A Minibinder for a DUF59 Domain-Containing Protein

The target is a DUF59 domain-containing protein from Oceanispirochaeta, given here as a sequence that may be one domain of the whole.

Target sequence: MEDSLKDKKEIENSFFEQLGEIYDPEIMAPITDLGLIYRIELKEDKSVEVDFTLTYPGCPWGPVLEKSIRKTLKRKNEWLDDVKTSMVFDPPWQVQFAKEELRIAMGYPI

Starting binder sequence: SDEYRELLAIFFALIMRVADYLVSNGLYTESEFFEVLADNPDDLLDEFLEAVRNGGSDEDFFDYLADFFEERR

Predicted complex (target, then binder):
């Protein structure tokens, strides 16, 4: 049980790293550094679930980012049967979810 | 990388120029534009990167994008 949970977590961590090539087009920073990925869960049926958010709910790039997430994970993990994405806004995104280095670069107080 | 980030910035700027063009001319609403962009079976970013590799200009790609969206209208 411990080893299978460790394997699952290692695979999920690799998915997170792979999403780091996807940029928010308005901020021009990786969506992972911005804290836009809320959950990644590998399921027993070889599907992965990804909950992600936007820096604000009306962002017109939302559907494009959703497709980019699905395409990136499927392309890099051809063994997956499905990538299921959900655009979620609870909790609402906050700048504190972004990495400190990025907050400094954007000019936000620490 | 810095090169990749710069190419992405150019690509997104071209996308927004095309959106402006199509919306200003009444061919698309903003919502319709982003839905078509998201549902596209072709990878427009990969096509942009290939065009840059082959020496294509930004204006050539603008024209390609404009035609792409008008064909899907």
């Amino acid at each position: 049980m411990e080893d299978s949970l460790k394997d699952k977590k290692e695979i999920e961590n690799s998915f997170f790293e792979q999403l780091g090539e996807i940029y928010d087009p308005e901020i021009m920073a990786p969506i992972t550094d911005l804290g836009l990925i809320y959950r990644i869960e590998l399921k027993e049926d070889k599907s992965v679930e990804v909950d992600f958010t936007l820096t604000y709910p009306g962002c017109p790039w939302g559907p494009v980012l959703e497709k980019s997430i699905r395409k990136t994970l499927k392309r890099k993990n051809e063994w997956l049967d499905d990538v299921k994405t959900s655009m979620v806004f609870d909790p609402p995104w906050q700048v504190q979810f972004a990495k400190e280095e990025l907050r400094i670069a954007m000019g936000y107080p620490i | 990388s810095d090169e990749y980030r710069e190419l992405l910035a150019i690509f997104f700027a071209l996308i927004m120029r095309v959106a402006d063009y199509l919306v200003s001319n009444g061919l698309y609403t903003e919502s319709e534009f982003f839905e078509v962009l998201a549902d596209n079976p072709d990878d427009l970013l990969d096509e942009f990167l290939e065009a840059v590799r082959n020496g294509g200009s930004d204006e050539d790609f603008f024209d390609y994008l404009a035609d792409f969206f008008e064909e899907r209208r």

Every structure and every binding effect described below comes from computation; none has been measured.

The first round pairs M16E with A66I. Within the binder, these changes are predicted to leave its affinity for the target about the same, so the starting sequence remains the working design. Position 16 lies on the binder's first helix, where M16 rests against the target's W61. In the variant, E16 makes only slight contact with that tryptophan. A66, on the third helix, has no lasting contact with the target, and neither does I66. The modelled complex seems not to depend on a hydrophobic side chain at position 16.

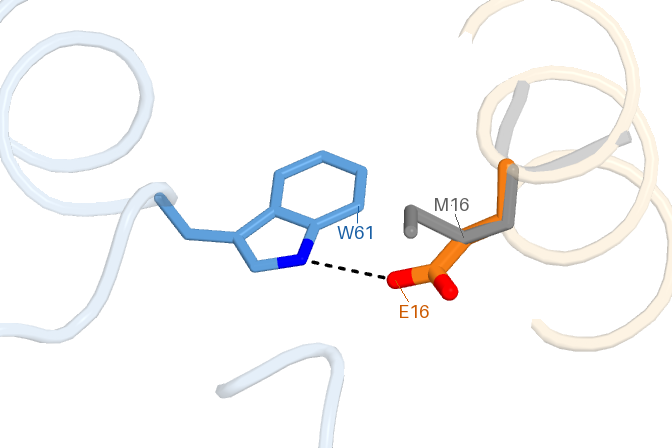
M16E beside the target's W61, with the old side chain in gray, the new one in orange and the target residue in blue. These views use one predicted model apiece and draw its polar contacts as dashes; only those that persist from model to model count as bonds in the text.

The second round makes one change, N40T. It is predicted to be binding-neutral, and the working design stays as it is. Position 40 is on the binder's second helix, and its contact with the target is a hydrogen bond from the binder's own backbone to the target's K67. T40 keeps that bond. Since the backbone makes the contact, the swap of one polar side chain for another probably matters little.

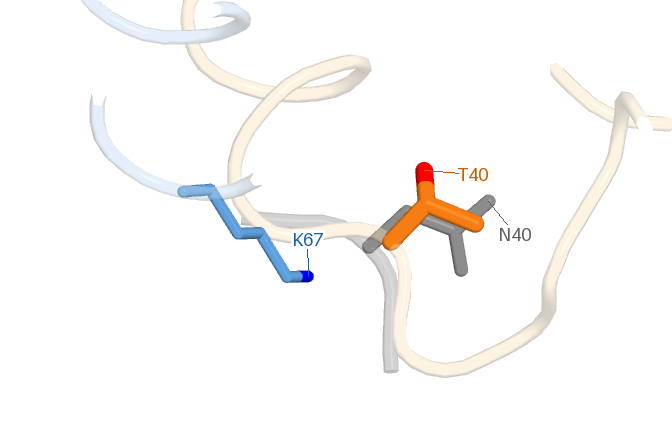
N40T and the target's K67.

The next round combines M16I, A38G and N40D. For binding to the target, the set is predicted to be harmful, by a large margin, and it is set aside. I16 still packs against the target's W61, and D40 even adds a salt bridge with K67 to the backbone hydrogen bond already there. The contacts fade at position 38, on the second helix: A38 sits against the target's P63 and V64 and bonds through its backbone to K67, while G38 hardly meets any of the three. Losing the small methyl group of alanine may be part of the cost, though the three changes are not tested separately.

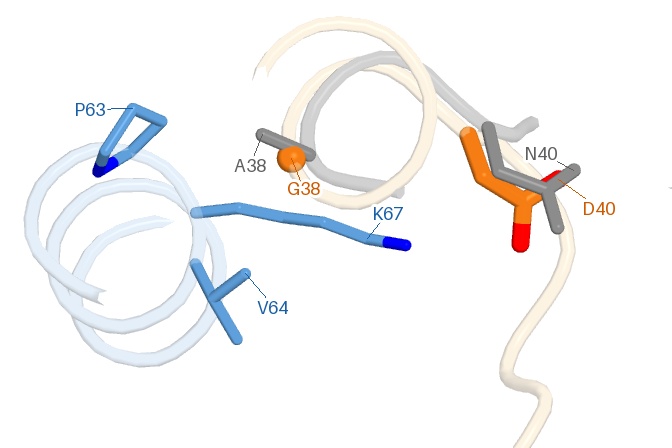
A38G and N40D near the target's P63, V64 and K67.

A9S, D39L and D42S come together in the following round. If they are made, binding to the target is likely to be far poorer, by prediction, and the working design is unchanged. A9, on the first helix, packs against the target's M28; D39 and D42, on the second, lie at the edge of contact with K67. The variant has no dependable predicted placement on the target, so its new contacts cannot be read. Removing two negative charges from the neighborhood of a lysine may contribute, but the share of each change is unknown.

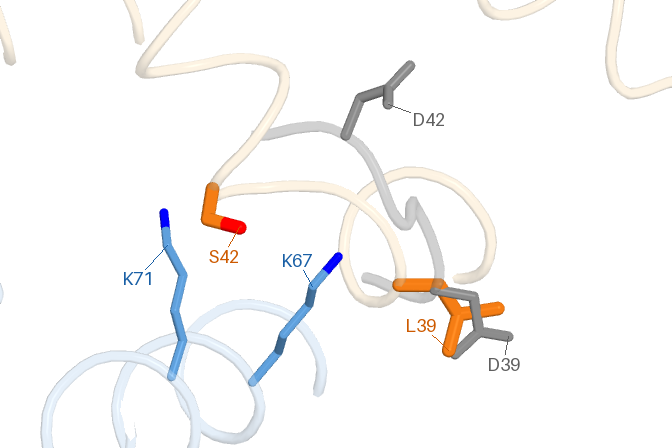
D39L and D42S near the target's K67 and K71, with the variant laid onto the earlier design's pose.

L8M is the only change in the next round. If it is applied to the binder, predicted binding stays flat, and L8 is retained. This first-helix residue packs on the target's Y23, and M8 does the same. Elsewhere the model shifts a little: the binder's Y4 gains packing on the target's E21 and a hydrogen bond to its backbone, while I15 loses its packing on W61. Leucine and methionine are both uncharged and hydrophobic, which probably explains why either can serve against Y23.

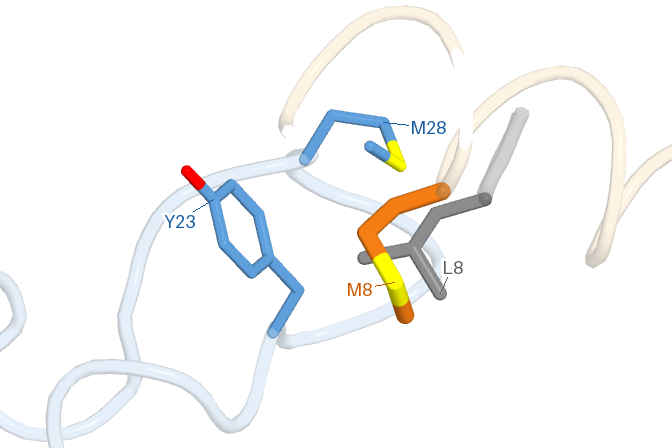
L8M with the target's Y23 and M28.

M16E returns, this time with F62Y. When the two are introduced, the complex with the target is predicted to be tighter, and both changes are carried forward. E16 now packs on the target's W61, as M16 does before it. Position 62, on the third helix, has no steady contact with the target either way. Two contacts appear on the second helix: E30 against the target's P60, and P41 against V64. These may help, but the gain cannot be credited to one change, especially as M16E makes no clear difference when paired with A66I.

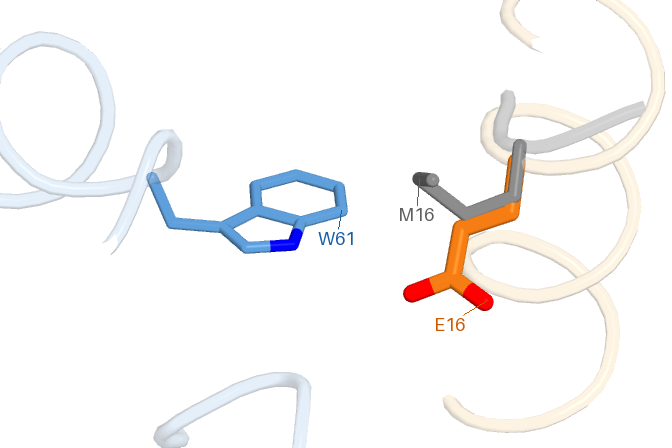
M16E at the target's W61, in the round that also includes F62Y.

The next round tries L8R. Within the binder, this change is predicted to decrease affinity for the target, and the drop is large; L8 stays. The leucine's contact is with the target's Y23, and with arginine the model no longer offers a reliable placement from which to read contacts. Because methionine is tolerated here, the likely difficulty is the long, charged side chain of arginine where a hydrophobic one otherwise meets an aromatic ring.

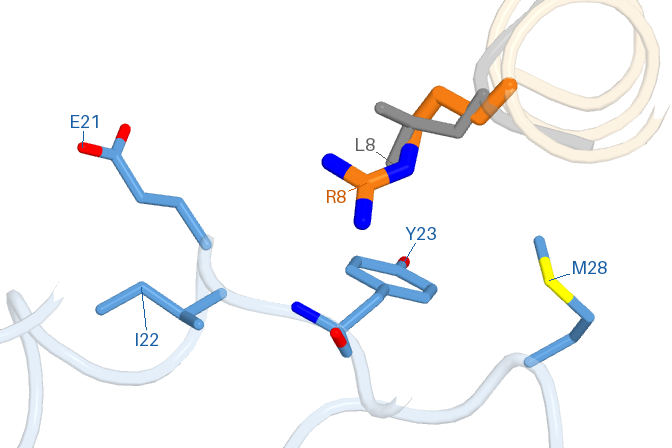
L8R with the target's E21, I22, Y23 and M28.

P41Y follows, on the second helix. It is a predicted gain for binding and joins the working design. P41 packs on the target's V64, and Y41 keeps that partner. The contact is the same in name, so a list of neighbors alone does not account for the improvement. A plausible reason is that tyrosine's larger aromatic side chain offers V64 more hydrophobic surface.

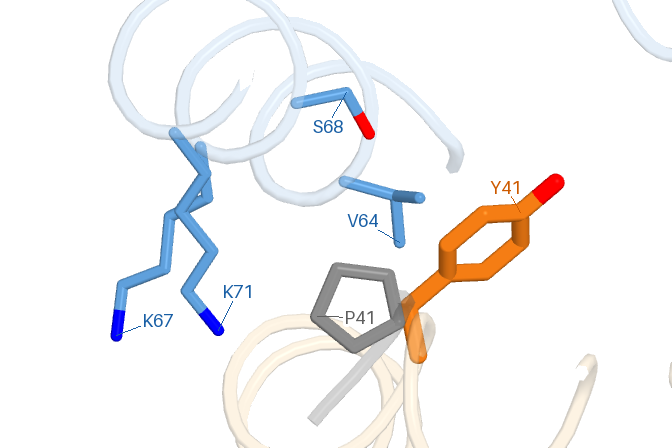
P41Y beside the target's V64, K67, S68 and K71.

A triple change comes next: L8A, F12L and L37H. For binding to the target, it is predicted to be strongly harmful, and none of it is kept. In the working design L8 packs on the target's Y23, F12 on P25, M28 and W61, and L37, from the second helix, on W61 and V64. No trustworthy arrangement is predicted for the variant. All three changes trim or polarize hydrophobic side chains at the interface, which may be why the predicted binding falls, but the blame cannot be divided among them.

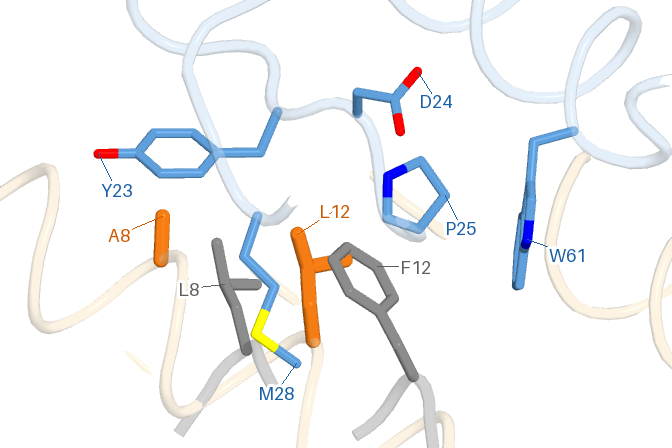
L8A and F12L near the target's Y23, D24, P25, M28 and W61.

Position 41 is revisited with Y41R. If this change is made, binding to the target is likely to be poorer, according to the prediction, and Y41 is kept. R41 still packs on the target's V64, and the binder's E35 picks up a contact with P63, yet neither offsets the loss. Arginine's charge probably suits the hydrophobic V64 less well than tyrosine's aromatic ring.

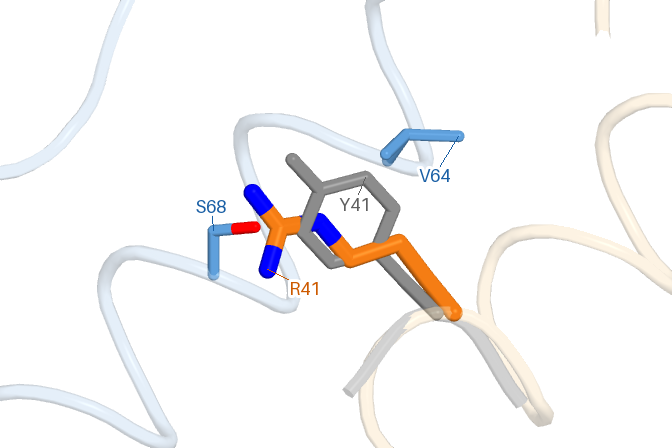
Y41R with the target's V64 and S68.

Three changes arrive together in the next round: R5E, Y21R and V36N. If they are applied to the binder, predicted binding goes up, and all three are carried forward. On the first helix, R5 packs on the target's Y23 and M28 and its side chain hydrogen-bonds to the backbone of M28. E5 gives up M28 but packs on Y23 and forms a hydrogen bond with it. Positions 21 and 36 have no steady contact with the target before or after. The contacts show a trade rather than an obvious gain, so the source of the improvement remains open.

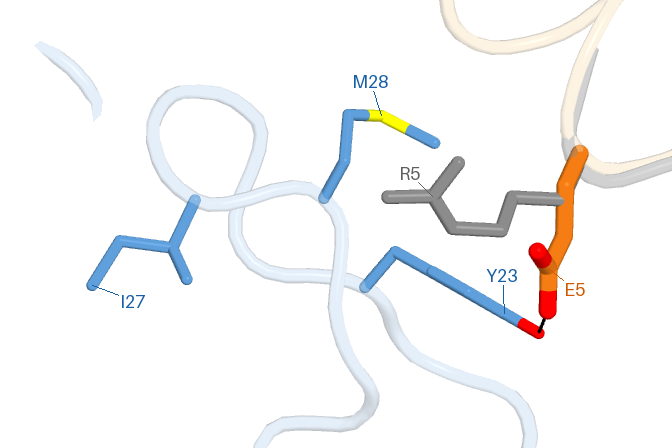
R5E with the target's Y23, I27 and M28.

F34W is the next change, on the second helix. When it is introduced, the complex with the target is predicted to be weaker, and F34 remains. Both aromatic side chains pack on the target's P60 and W61, but with W34 in place the neighboring E30 loses its contact with P60. Tryptophan's greater bulk may be more than this spot readily accommodates.

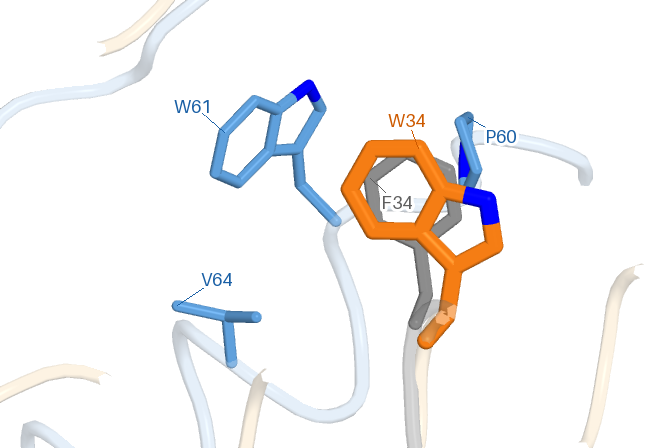
F34W with the target's P60, W61 and V64.

F12N places a polar residue in the middle of the first helix. Within the binder, it is predicted not to alter affinity for the target appreciably, so F12 stays. N12 keeps contact with the target's P25 and W61 but loses M28. Meanwhile L8 reaches M28 and Y41 reaches W61. Those new contacts may compensate for the smaller, more polar side chain.

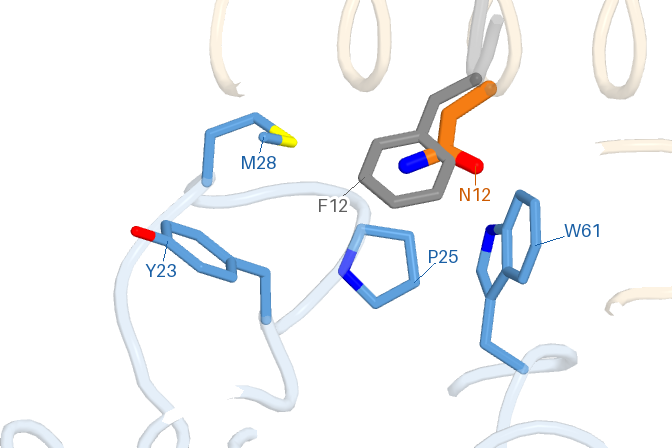
F12N with the target's Y23, P25, M28 and W61.

The next round joins F12Y to F34M. The pair is a predicted loss for binding, and a large one; the working design does not change. Both new residues keep the target partners of the old: P25, M28 and W61 for position 12, P60 and W61 for position 34. Around them, L8 gains M28 while A9 loses it, and E16 gives up a hydrogen bond to W61 as well as an unfavorable closeness to the target's E26. The lost hydrogen bond may contribute, but the contacts do not explain so large a fall or say which change causes it.

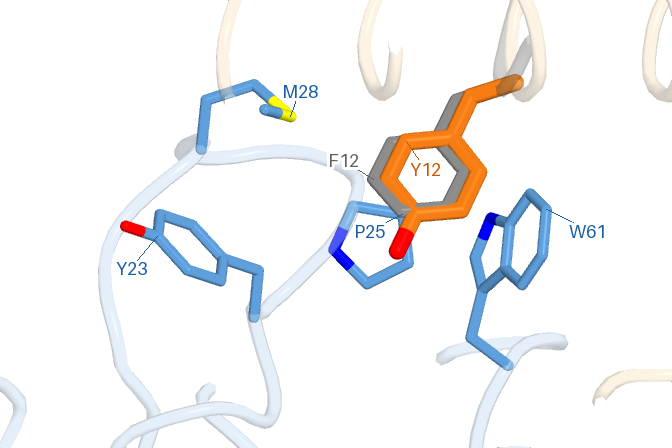
F12Y with the target's Y23, P25, M28 and W61.

E5N, L8M and E30R are then tried together. For binding to the target, the combination is predicted to be harmful, again by a large margin, and it is not adopted. N5 preserves both the packing and the hydrogen bond to the target's Y23. M8, however, leaves Y23 and only grazes M28, and R30 has little left of E30's contact with P60. D42 gains packing on K71. The weakened contacts at Y23 and P60 probably outweigh that gain, although L8M alone is predicted to be harmless in an earlier version of the design.

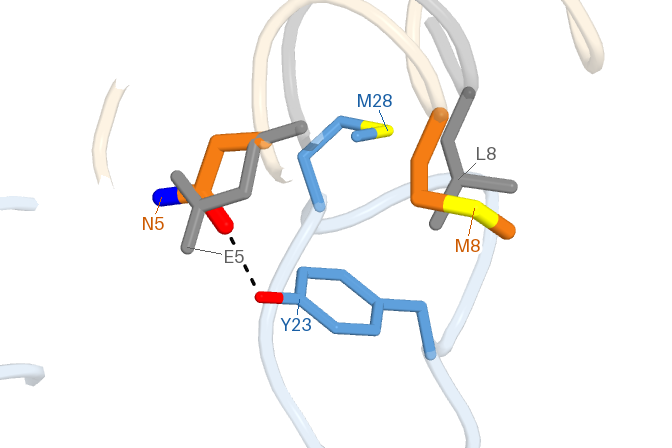
E5N and L8M with the target's Y23 and M28.

The next round combines A38P and Y41E. If both are made, binding to the target is likely to be far poorer, by prediction, and neither is kept. P38 still packs on the target's P63, V64 and K67, and L8 gains M28. E41 merely brushes V64 and S68, where Y41 packs firmly on V64. A shorter, charged side chain is probably a poor replacement for tyrosine against V64, but the proline's share of the loss cannot be separated.

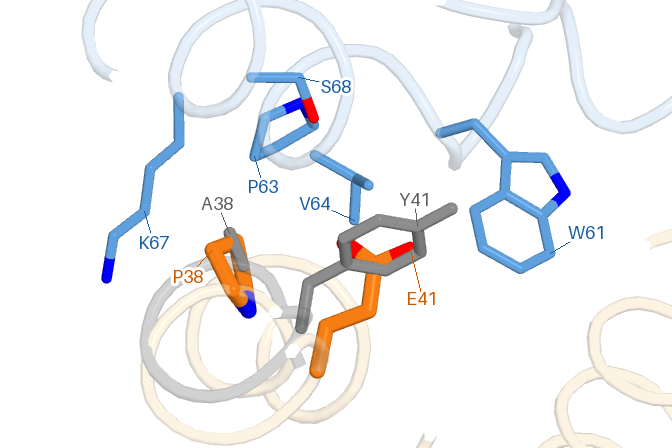
A38P and Y41E with the target's W61, P63, V64, K67 and S68.

The best design is therefore the one carrying R5E, M16E, Y21R, V36N, P41Y and F62Y, and it is predicted to bind far better than the starting sequence.

Final binder sequence: SDEYEELLAIFFALIERVADRLVSNGLYTESEFFENLADNYDDLLDEFLEAVRNGGSDEDFYDYLADFFEERR

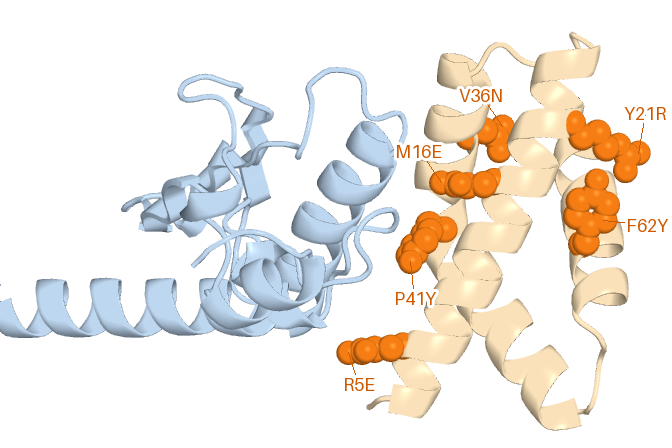
The whole final complex, with the target in pale blue, the binder in pale orange and the side chains that differ from the start as orange spheres.

Taken together, the predictions favor a binder that sets two helices against the target's Y23, M28 and the stretch from P60 to K71. On the first helix, position 8 calls for an uncharged, hydrophobic side chain against Y23: leucine serves, methionine alone is tolerated, and arginine is best avoided. Glutamate is acceptable at position 5, where it bonds to Y23, and at position 16, beside W61, though its own benefit at either place is unproven. Position 12 is more forgiving than its central place suggests, since asparagine alone costs little.

On the second helix, the predictions favor phenylalanine at position 34, against P60 and W61; tryptophan is poorer, and methionine is doubtful because it is tested only alongside another change. Position 41 wants tyrosine against V64 rather than a charged residue. Alanine suits position 38, near P63, V64 and K67, while glycine and proline appear only in losing combinations and remain suspect. Leucine at 37, packed on W61 and V64, is sensibly kept, as is E30 beside P60. Acidic residues facing the target's lysines also look worth keeping: in the final model D39 forms a salt bridge with K67. An added salt bridge is no guarantee, however, since N40D gains one within a set that is predicted to bind far worse.